# A nanobody against a CATRA-associated small protein

The target was the CATRA-Associated Small Protein domain-containing protein from Cryptosporangium.

Target sequence: MPGSESVSTLPAHLVDEFRHVLADLSGRWLLPSADWEAVESWVGRGEDALRTGDRDEFTQVVRELAFYGSGRAVDASRGSREGPPPRLRERTRRIIHTLRPPAHDEPR

Starting nanobody, numbered sequentially along the chain: EVQLLESGGGLVQPGGSLRLSCAASGRTFDIPNMAWFRQAPGKERELVSEILIFGSTFYADSVKGRFTISRDNSKNTLYLQMNSLKPEDTAVYYCNARLRVGGTVYDYWGQGTLVTVSS

Predicted structure:
Amino acid sequence: MPGSESVSTLPAHLVDEFRHVLADLSGRWLLPSADWEAVESWVGRGEDALRTGDRDEFTQVVRELAFYGSGRAVDASRGSREGPPPRLRERTRRIIHTLRPPAHDEPR
Amino acid sequence: EVQLLESGGGLVQPGGSLRLSCAASGRTFDIPNMAWFRQAPGKERELVSEILIFGSTFYADSVKGRFTISRDNSKNTLYLQMNSLKPEDTAVYYCNARLRVGGTVYDYWGQGTLVTVSS
């Protein structure tokens, strides 16, 4: 099912994947600083694609972001790693809120 | 390290069906994005279908509506249900798992399973 205002523009399952990836990114990802710059760029492209309804661009964004998080639990990246920059964390929070479908009375 | 083992290929007539399986073993506590690729004789390897960590799926235009990718996390197994098979689907099919760790890409591939669609 698509989101509340993007019914015929973007597939609902892709919008759901994007929302989940952004939530996961905010709570669980530890990446090198250079990777955060790339992630922030992809998040911005995703936000733009949501506004314009660009399915091909949005698909590419979702695939790339999911890939950046694919190794988040692997210990091999022991180098300098950090959580998302504060501006990116706030940006993702706002995007998630905008995309949230009506919840089934979910607590907290 | 992840190890991938495909099975389920074979010879089938046009219009037939096959179900491919890919058993994943080794490091299993994070299941990465997984995909099926195929390579026909004399052609470049191409993406057939992909399933993302939260369940979204993607299909090449040539297989949409005929193929279905799925994953059973309890068995660490990826599937490709192939219906309405055509001669142009003849290829070696490869299971793929990709990980990105700190900017480094790790690609894991199975050895492939041959699908032949011919009368």
């Amino acid at each position: 099912m698509p989101g509340s205002e993007s019914v015929s523009t973007l597939p609902a399952h892709l919008v759901d994947e994007f929302r989940h990836v952004l939530a996961d990114l905010s709570g669980r990802w530890l990446l090198p600083s250079a990777d955060w710059e790339a992630v922030e760029s992809w998040v911005g492209r995703g936000e733009d694609a949501l506004r314009t309804g660009d399915r091909d661009e949005f698909t590419q964004v979702v695939r790339e972001l999911a890939f950046y998080g694919s190794g988040r639990a692997v210990d091999a990246s022991r180098g300098s790693r950090e959580g998302p920059p504060p501006r990116l964390r706030e940006r993702t929070r706002r995007i998630i809120h905008t995309l949230r479908p009506p919840a089934h009375d979910e607590p907290r | 390290e992840v190890q991938l083992l495909e099975s389920g290929g074979g010879l089938v007539q046009p219009g037939g069906s096959l179900r491919l399986s890919c058993a994943a073993s080794g490091r299993t506590f994070d299941i990465p994005n997984m995909a099926w690729f195929r390579q026909a004789p004399g052609k470049e390897r191409e993406l057939v279908s992909e399933i993302l960590i939260f369940g979204s799926t993607f299909y090449a235009d040539s297989v949409k509506g005929r193929f279905t990718i799925s994953r059973d996390n309890s068995k660490n197994t990826l599937y490709l249900q192939m219906n309405s098979l055509k001669p142009e689907d003849t290829a070696v099919y490869y299971c793929n798992a990709r990980l990105r760790v700190g900017g480094t890409v790790y690609d894991y591939w199975g050895q492939g399973t041959l699908v032949t669609v011919s009368s």

All structures and binding outcomes here were predicted from models of the interface, and none was measured.

## The CDR2 turn and the neighboring loops

The first variant, Gly55Tyr/Thr57Ile in the binder's CDR2, ranked worse than the starting design. Gly55 had made a backbone hydrogen bond to target Glu17, while Thr57 only grazed target His13. The variant could not be placed reliably on the target. Glycine permits tight turns and takes little room, so a tyrosine may have strained or crowded the loop, though the two mutations were not separated.

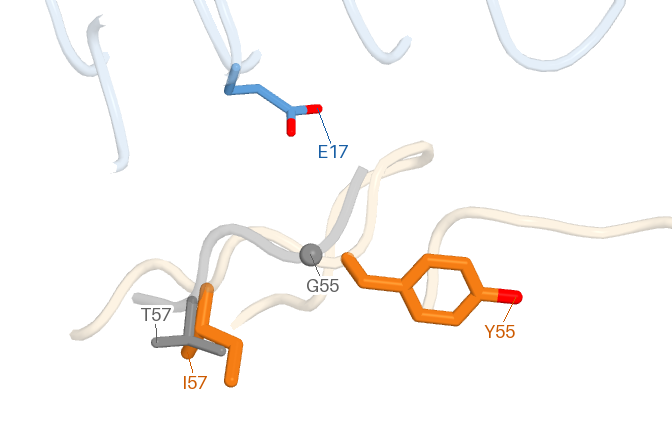
Gly55Tyr/Thr57Ile near target Glu17, with old side chains in gray, new ones in orange and target residues in blue. These views use one predicted model apiece and draw its polar contacts as dashes; the discussion ignores those that don't recur across predictions.

Phe29Ser, in CDR1, was predicted to be harmless. Neither the ring nor the small hydroxyl side chain kept a steady contact with the target, which probably explains the indifference. Elsewhere, binder Ser56 lost a hydrogen bond to target His13 at no evident cost. The starting design remained the running best.

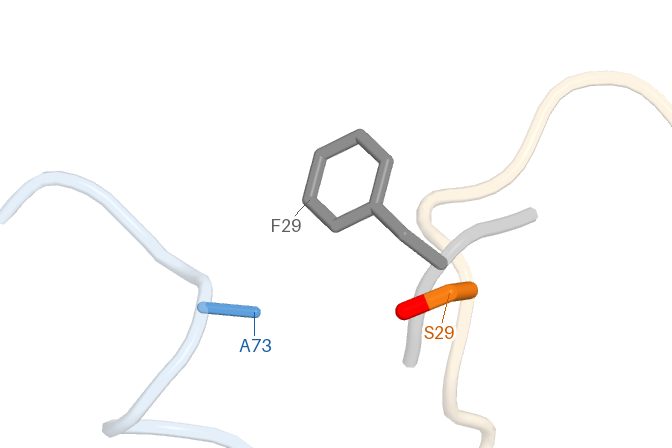
Phe29Ser, shown with target Ala73.

With Phe54Pro/Leu99Lys/Arg100Ile, computed binding went down sharply. In CDR2, Phe54 had lain against target Glu17, His20, Val21 and Asp24, with its backbone hydrogen-bonded to Glu17. In CDR3, Leu99 had touched target Ser70, and Arg100 had formed a salt bridge with Asp35, packed against Phe67 and Tyr68, and hydrogen-bonded to Tyr68, Ser70 and Gly71. No dependable pose emerged. Proline lacks both a broad ring face and a backbone NH, and isoleucine has no charge, so two anchors may have gone at once.

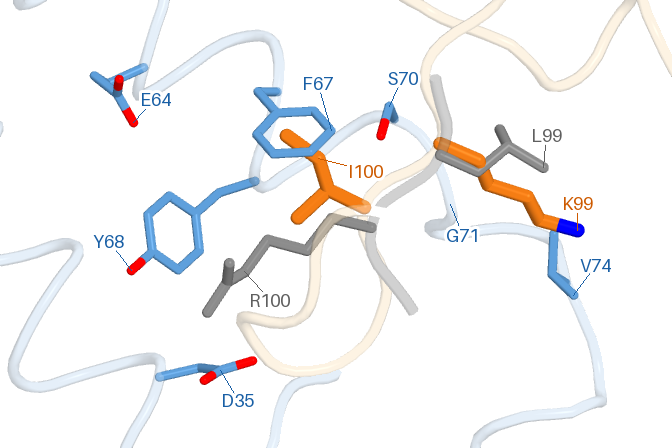
Arg100Ile and Leu99Lys, laid onto the earlier design's pose, with target Asp35, Phe67, Tyr68, Ser70 and Gly71.

Gly55Ile on its own ranked far worse, and the model could not settle on a binding arrangement. This time the loss belonged to position 55 alone. Isoleucine branches right beside the backbone and poorly tolerates the conformations open to glycine. The likely lesson was that the turn beside target Glu17 needed glycine's flexibility, its small size, or both.

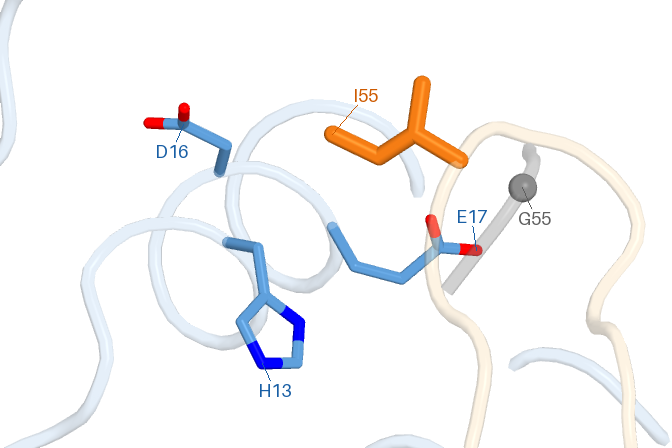
Gly55Ile, shown with target His13, Asp16 and Glu17.

Arg100Gly was predicted to bind more weakly. It removed the whole side chain that had paired with target Asp35 and rested on Phe67 and Tyr68, and the resulting pose was uncertain. Arginine appeared to suit this site because it offers a long stem for aromatic rings to lean on and a positive tip for an acid. Glycine offers neither, and may also have loosened CDR3.

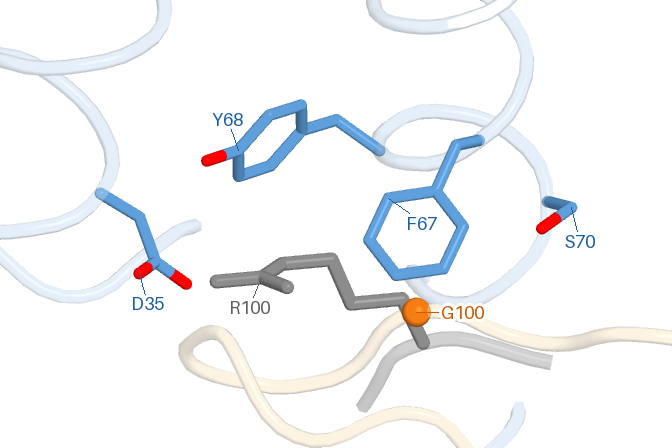
Arg100Gly, shown with target Asp35, Phe67, Tyr68 and Ser70.

## CDR1 and the flanks of CDR2 and CDR3

Asp30Leu left computed binding about where it was. The binder's aspartate had packed against target Ala73, and leucine did the same, while binder Leu52 picked up a contact with target Ala66. In this pose, the light touch on Ala73 seemed to work equally well with a charged or a greasy side chain.

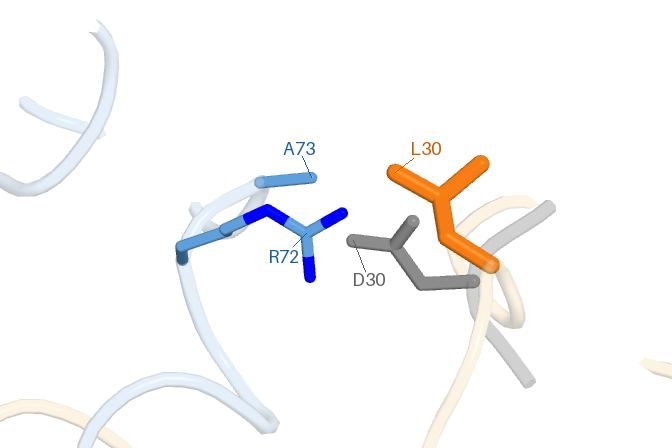
Asp30Leu, shown with target Arg72 and Ala73.

Asp30Ser/Ile53Pro/Ser56Leu also ranked level with the running best. Ser30 merely brushed the target around Ala73, while Pro53 packed against target Ala66, where Ile53 had hardly engaged anything. Leu56 gave up serine's side-chain hydrogen bonds to target His13 and Glu17, but packed against His13, Leu14 and Glu17 and kept the backbone bond to Glu17. Binder Gly55 lost its own bond to Glu17. New packing may have offset the lost polar contacts, and the variant was not carried forward.

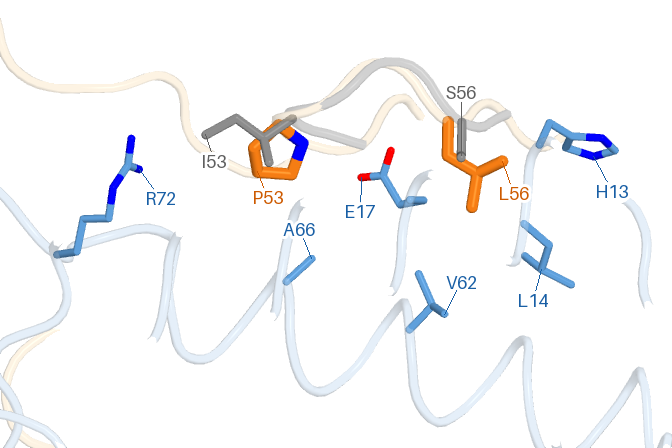
Ser56Leu and Ile53Pro, shown with target His13, Leu14, Glu17 and Ala66.

Leu99Lys alone made no appreciable difference to the ranking. Lysine kept leucine's contact with target Ser70 and added one with Val74, presumably through its hydrocarbon stem, but found no salt bridge. Its neutrality suggested that the earlier collapse with Phe54Pro/Leu99Lys/Arg100Ile came mainly from the other mutations.

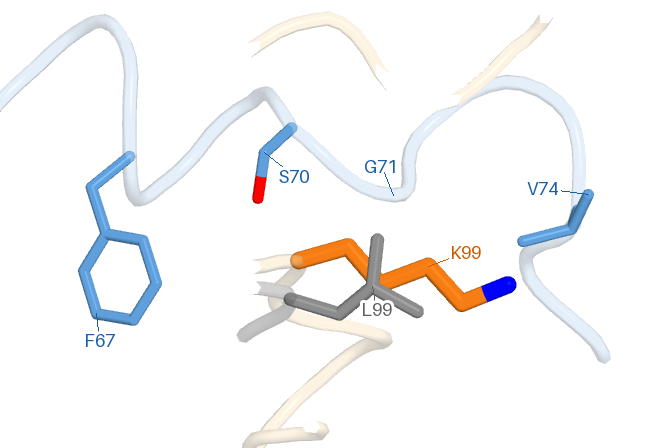
Leu99Lys, shown with target Phe67, Ser70, Gly71 and Val74.

Ile53Phe/Phe58Ser/Leu99Lys was predicted to be harmful. Binder Phe58 had covered target Leu14, Thr59 and Arg63, and Ile53 had only skimmed Glu17 and Arg72. The new pose was too uncertain to read. Since Lys99 had been tolerated alone, suspicion fell on CDR2, where serine could hardly cover the same surface as a ring and a bulky Phe53 may not have fitted.

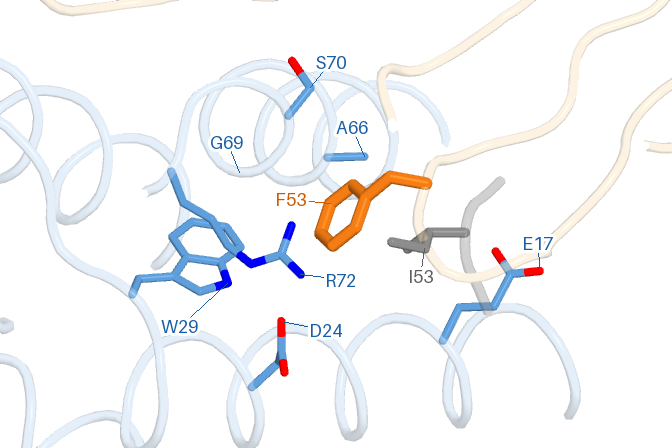
Ile53Phe, shown with target Glu17, Asp24, Ala66 and Arg72.

Computed binding dropped steeply for Gly55His/Phe58Trp/Gly102Tyr, which yielded no trustworthy pose. All three mutations added bulk: in the turn beside target Glu17, on the patch around Leu14 and Arg63, and at a CDR3 glycine that had grazed target Pro32, Asp35 and Ser77. Given the result with Gly55Ile, losing Gly55 might have been enough, so this said little about tryptophan at position 58.

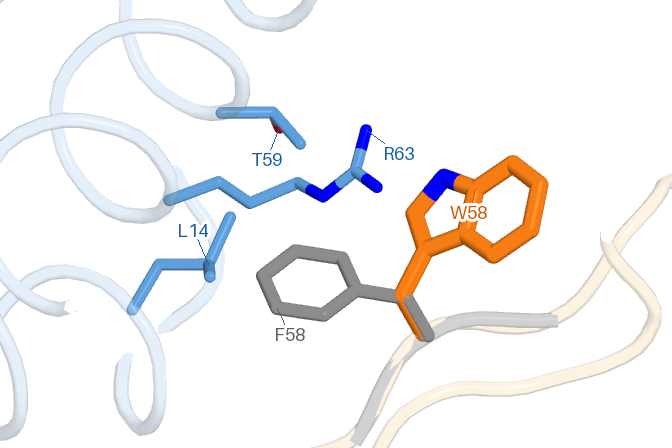
Phe58Trp, laid onto the earlier design's pose, with target Leu14, Thr59 and Arg63.

## CDR2 and CDR3 against the target's helices

Ile53Lys ranked better and became the running best. Where isoleucine had made only glancing contact, lysine formed a salt bridge with target Asp24 and a backbone hydrogen bond to Glu17. Its long, positive side chain could reach an acid that isoleucine could not use, which apparently outweighed sitting near the like charge of target Arg28. CDR3 adjusted as well. Leu99 left target Ser70, Arg100 traded backbone bonds with Ser70 and Gly71 for one with Phe67, and the backbone of Gly102 bonded to Asp35.

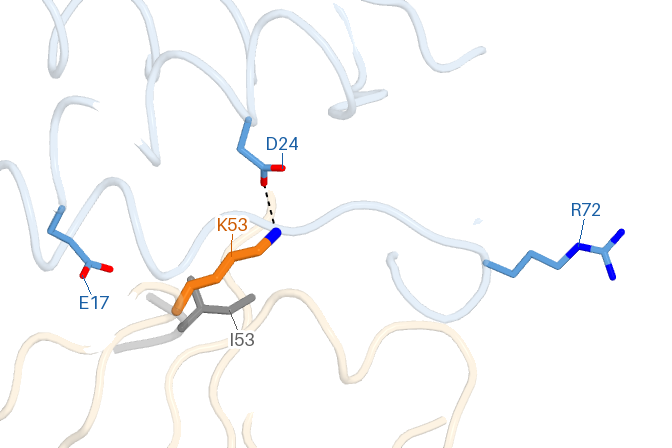
Ile53Lys, shown with target Glu17, Asp24 and Arg72.

On that new background, Phe58Gln/Arg98Tyr was predicted to bind much more weakly. Phe58 had lain over target Leu14, Thr59 and Arg63, and Arg98 against Phe67, but the variant had no well-defined placement. A polar amide is a poor substitute for a ring on a partly hydrophobic patch, and tyrosine is less adaptable than arginine. Either could have been responsible.

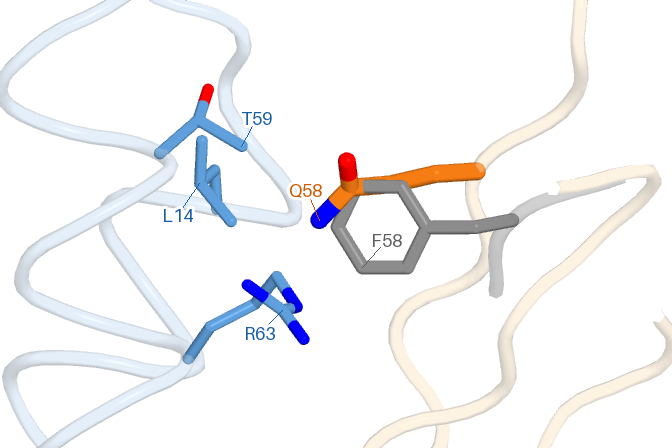
Phe58Gln, shown with target Leu14, Thr59 and Arg63.

Lys53Ile/Gly102Arg/Asp107Ser ranked far below the running best. Restoring isoleucine removed the salt bridge to target Asp24 and the backbone bond to Glu17. Arg102 packed against target Ser77 in place of glycine's bond to Asp35, and position 107 stayed out of contact. The pose shifted, costing binder Gly55 and Ser56 hydrogen bonds and breaking a salt bridge that binder Asp30 had by then formed with target Arg28. The result fitted a useful role for Lys53, although the other mutations may have added to the fall.

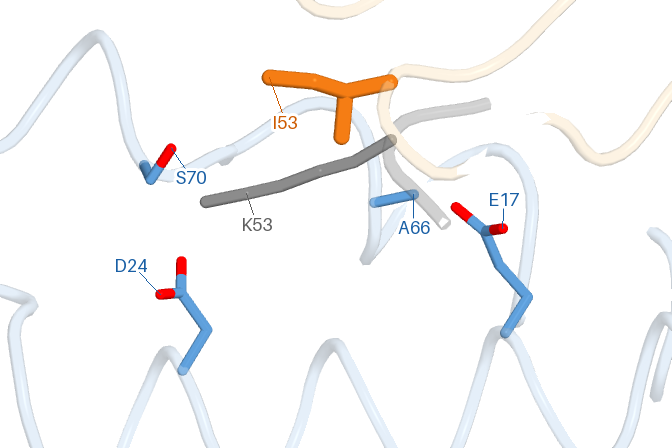
Lys53Ile, shown with target Glu17, Asp24, Ala66 and Ser70.

For Ser56Thr/Arg100Tyr/Gly102Tyr, computed binding went down. Thr56 preserved most of serine's interactions with target His13 and Glu17. Tyr100 still packed against target Phe67 and Tyr68 and hydrogen-bonded to Asp35, while Tyr102 exchanged glycine's bond to Asp35 for packing and a hydrogen bond with Arg78. These plausible contacts did not explain the decline. The pose did shift, and losing the positive charge near Asp35 may have mattered.

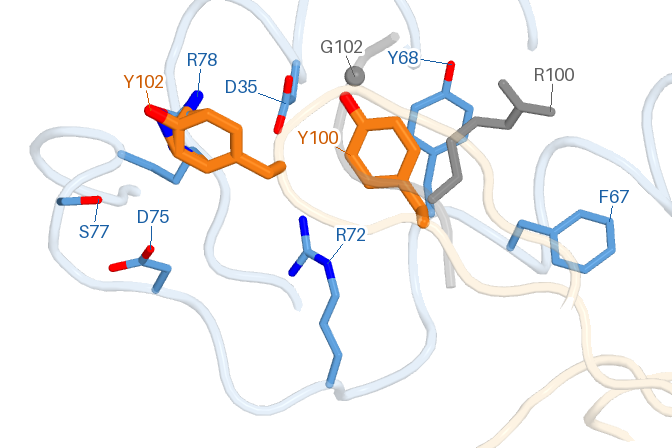
Arg100Tyr and Gly102Tyr, shown with target Asp35, Phe67, Tyr68 and Arg78.

The single mutation Phe54Asn was predicted to be very harmful, and it left the binder without a convincing pose. Phenylalanine had spread across target Glu17, His20, Val21 and Asp24 along one helix. Although much of that patch is polar, it seemed to call for a broad, nonpolar face, which neither asparagine nor the earlier proline could supply.

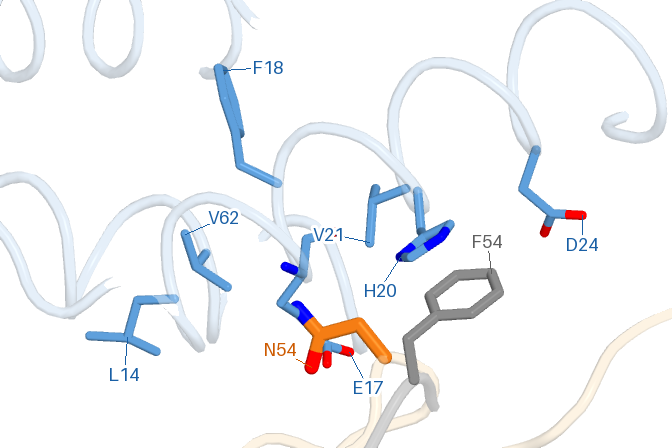
Phe54Asn, laid onto the earlier design's pose, with target Glu17, His20, Val21 and Asp24.

## CDR1 and CDR3 around target Phe67

Phe29Ser/Arg98Lys was predicted to bind more tightly, and both mutations were carried forward. Ser29 barely reached target Ala73, and Lys98 packed against Phe67 as arginine had. The larger changes lay in neighboring CDR1 residues. Binder Pro32 gained contact with target Phe67, and Asp30 left its salt bridge with Arg28 to lie against Gly69 and Ser70. Phe29Ser had been neutral alone, which pointed toward Lys98, but that test predated Lys53, so the credit remained uncertain.

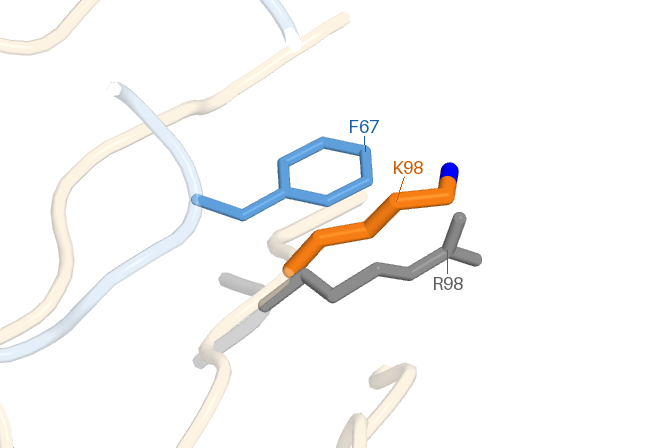
Arg98Lys, shown with target Phe67.

Thr57Ala/Thr104Ser/Tyr106Val ranked better again and became the running best. Position 57 only grazed target His13 before and after, and positions 104 and 106 had no steady target contact, so direct interactions did not account for the gain. The pose shifted, however. Binder Arg100 recovered its salt bridge with target Asp35 and its backbone bond to Ser70, and Pro32 packed against Ser70 as Asp30 let go of Gly69 and Ser70. The smaller side chains may together have let the loops settle differently.

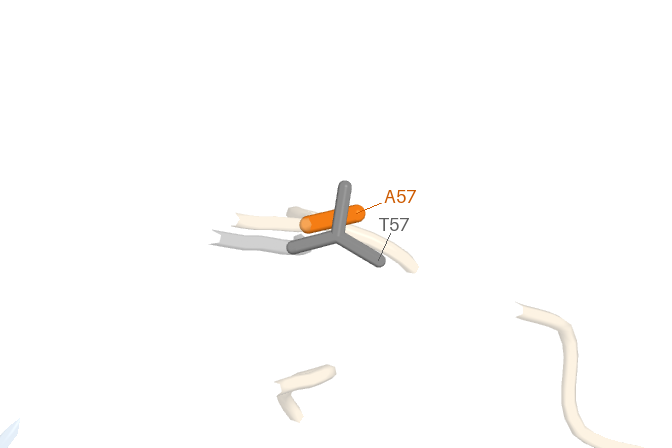
Thr57Ala, with no target residue close enough to be drawn.

Ser29Asp/Asp30Glu/Lys98Arg lowered computed binding. Asp29 made no steady contact, where serine had brushed target Arg72. Binder Asp30 was again paired with target Arg28, and the longer Glu30 kept that salt bridge but came close to the like charge of Asp24. Arg98 still packed against target Phe67. Elsewhere, Arg100 lost its salt bridge with Asp35, though it and Ser56 gained hydrogen bonds. Repulsion and the lost bridge were both plausible causes, and no mutation could be singled out.

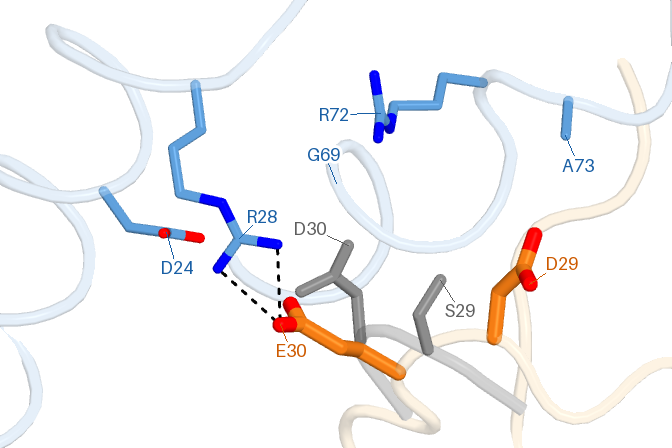
Asp30Glu and Ser29Asp, shown with target Asp24, Arg28 and Arg72.

Asn33Lys/Lys98Leu/Gly102Glu ranked far worse. Positions 33 and 98 both kept their packing against target Phe67, but Lys33 brought a positive charge close to target Arg63. Glu102 packed against target Asp75 and Arg78, which glycine had scarcely touched, and so set its negative charge beside Asp75. Like charges meeting on both loops offered a reasonable explanation, though a cost from Leu98 could not be excluded.

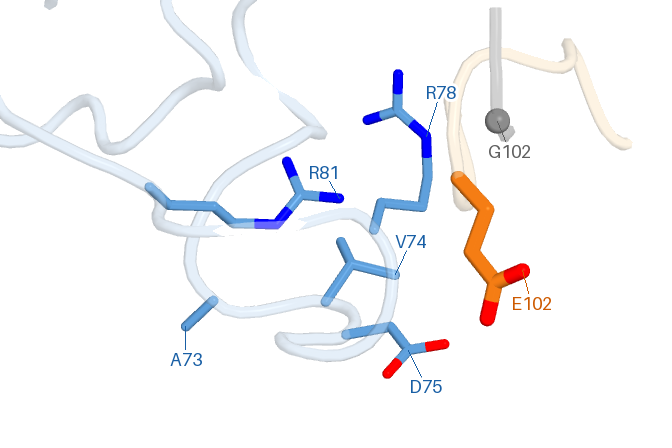
Gly102Glu, shown with target Asp75, Arg78 and their neighbors.

## What this target wants from a binder

The best design overall carried Phe29Ser/Ile53Lys/Thr57Ala/Arg98Lys/Thr104Ser/Tyr106Val. It ranked far better than the start, and its interface was predicted with confidence.

Final sequence: EVQLLESGGGLVQPGGSLRLSCAASGRTSDIPNMAWFRQAPGKERELVSEILKFGSAFYADSVKGRFTISRDNSKNTLYLQMNSLKPEDTAVYYCNAKLRVGGSVVDYWGQGTLVTVSS

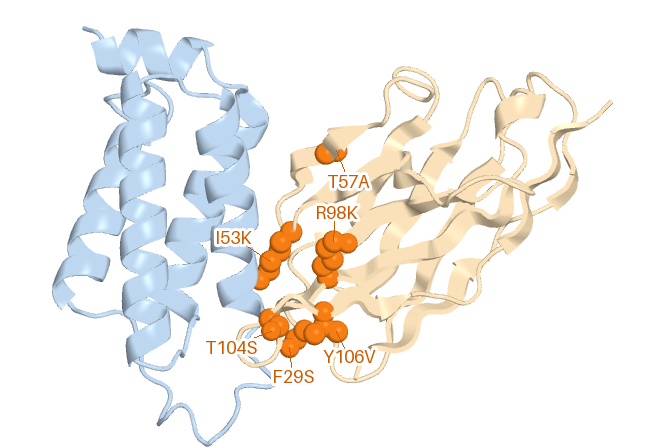
The whole final complex, with the target in pale blue, the binder in pale orange and the side chains that differ from the start as orange spheres.

In CDR2, the predictions favored a loop whose backbone, from positions 53 to 56, hydrogen-bonded to target Glu17. They favored lysine at 53 to reach Asp24, phenylalanine at 54 to cover the helix around His20 and Val21, and glycine at 55. Phe58, over target Thr59, looked worth keeping, although it was only ever replaced alongside other mutations. Binder Glu50 paired with target Arg63 in both the starting and final designs, but was never varied.

On the other side of the interface, the predictions favored arginine at binder position 100, lying against target Phe67 and Tyr68 and pairing with Asp35. Target Phe67 also gathered the binder's Pro32, Asn33, Lys98 and Val105, while binder Asp30 paired with target Arg28. Smaller side chains at 57, 104 and 106 helped as a group, and positions 29, 30 and 99 tolerated the single mutations tried on the starting design.

The clearest things to avoid, by these predictions, were a bulky residue at binder position 55 and the loss of the Phe54 ring or the Arg100 side chain. More tentatively, they argued against replacing Gly102 with a large residue, and against new charges that faced their own kind at target Asp24, Arg63 or Asp75.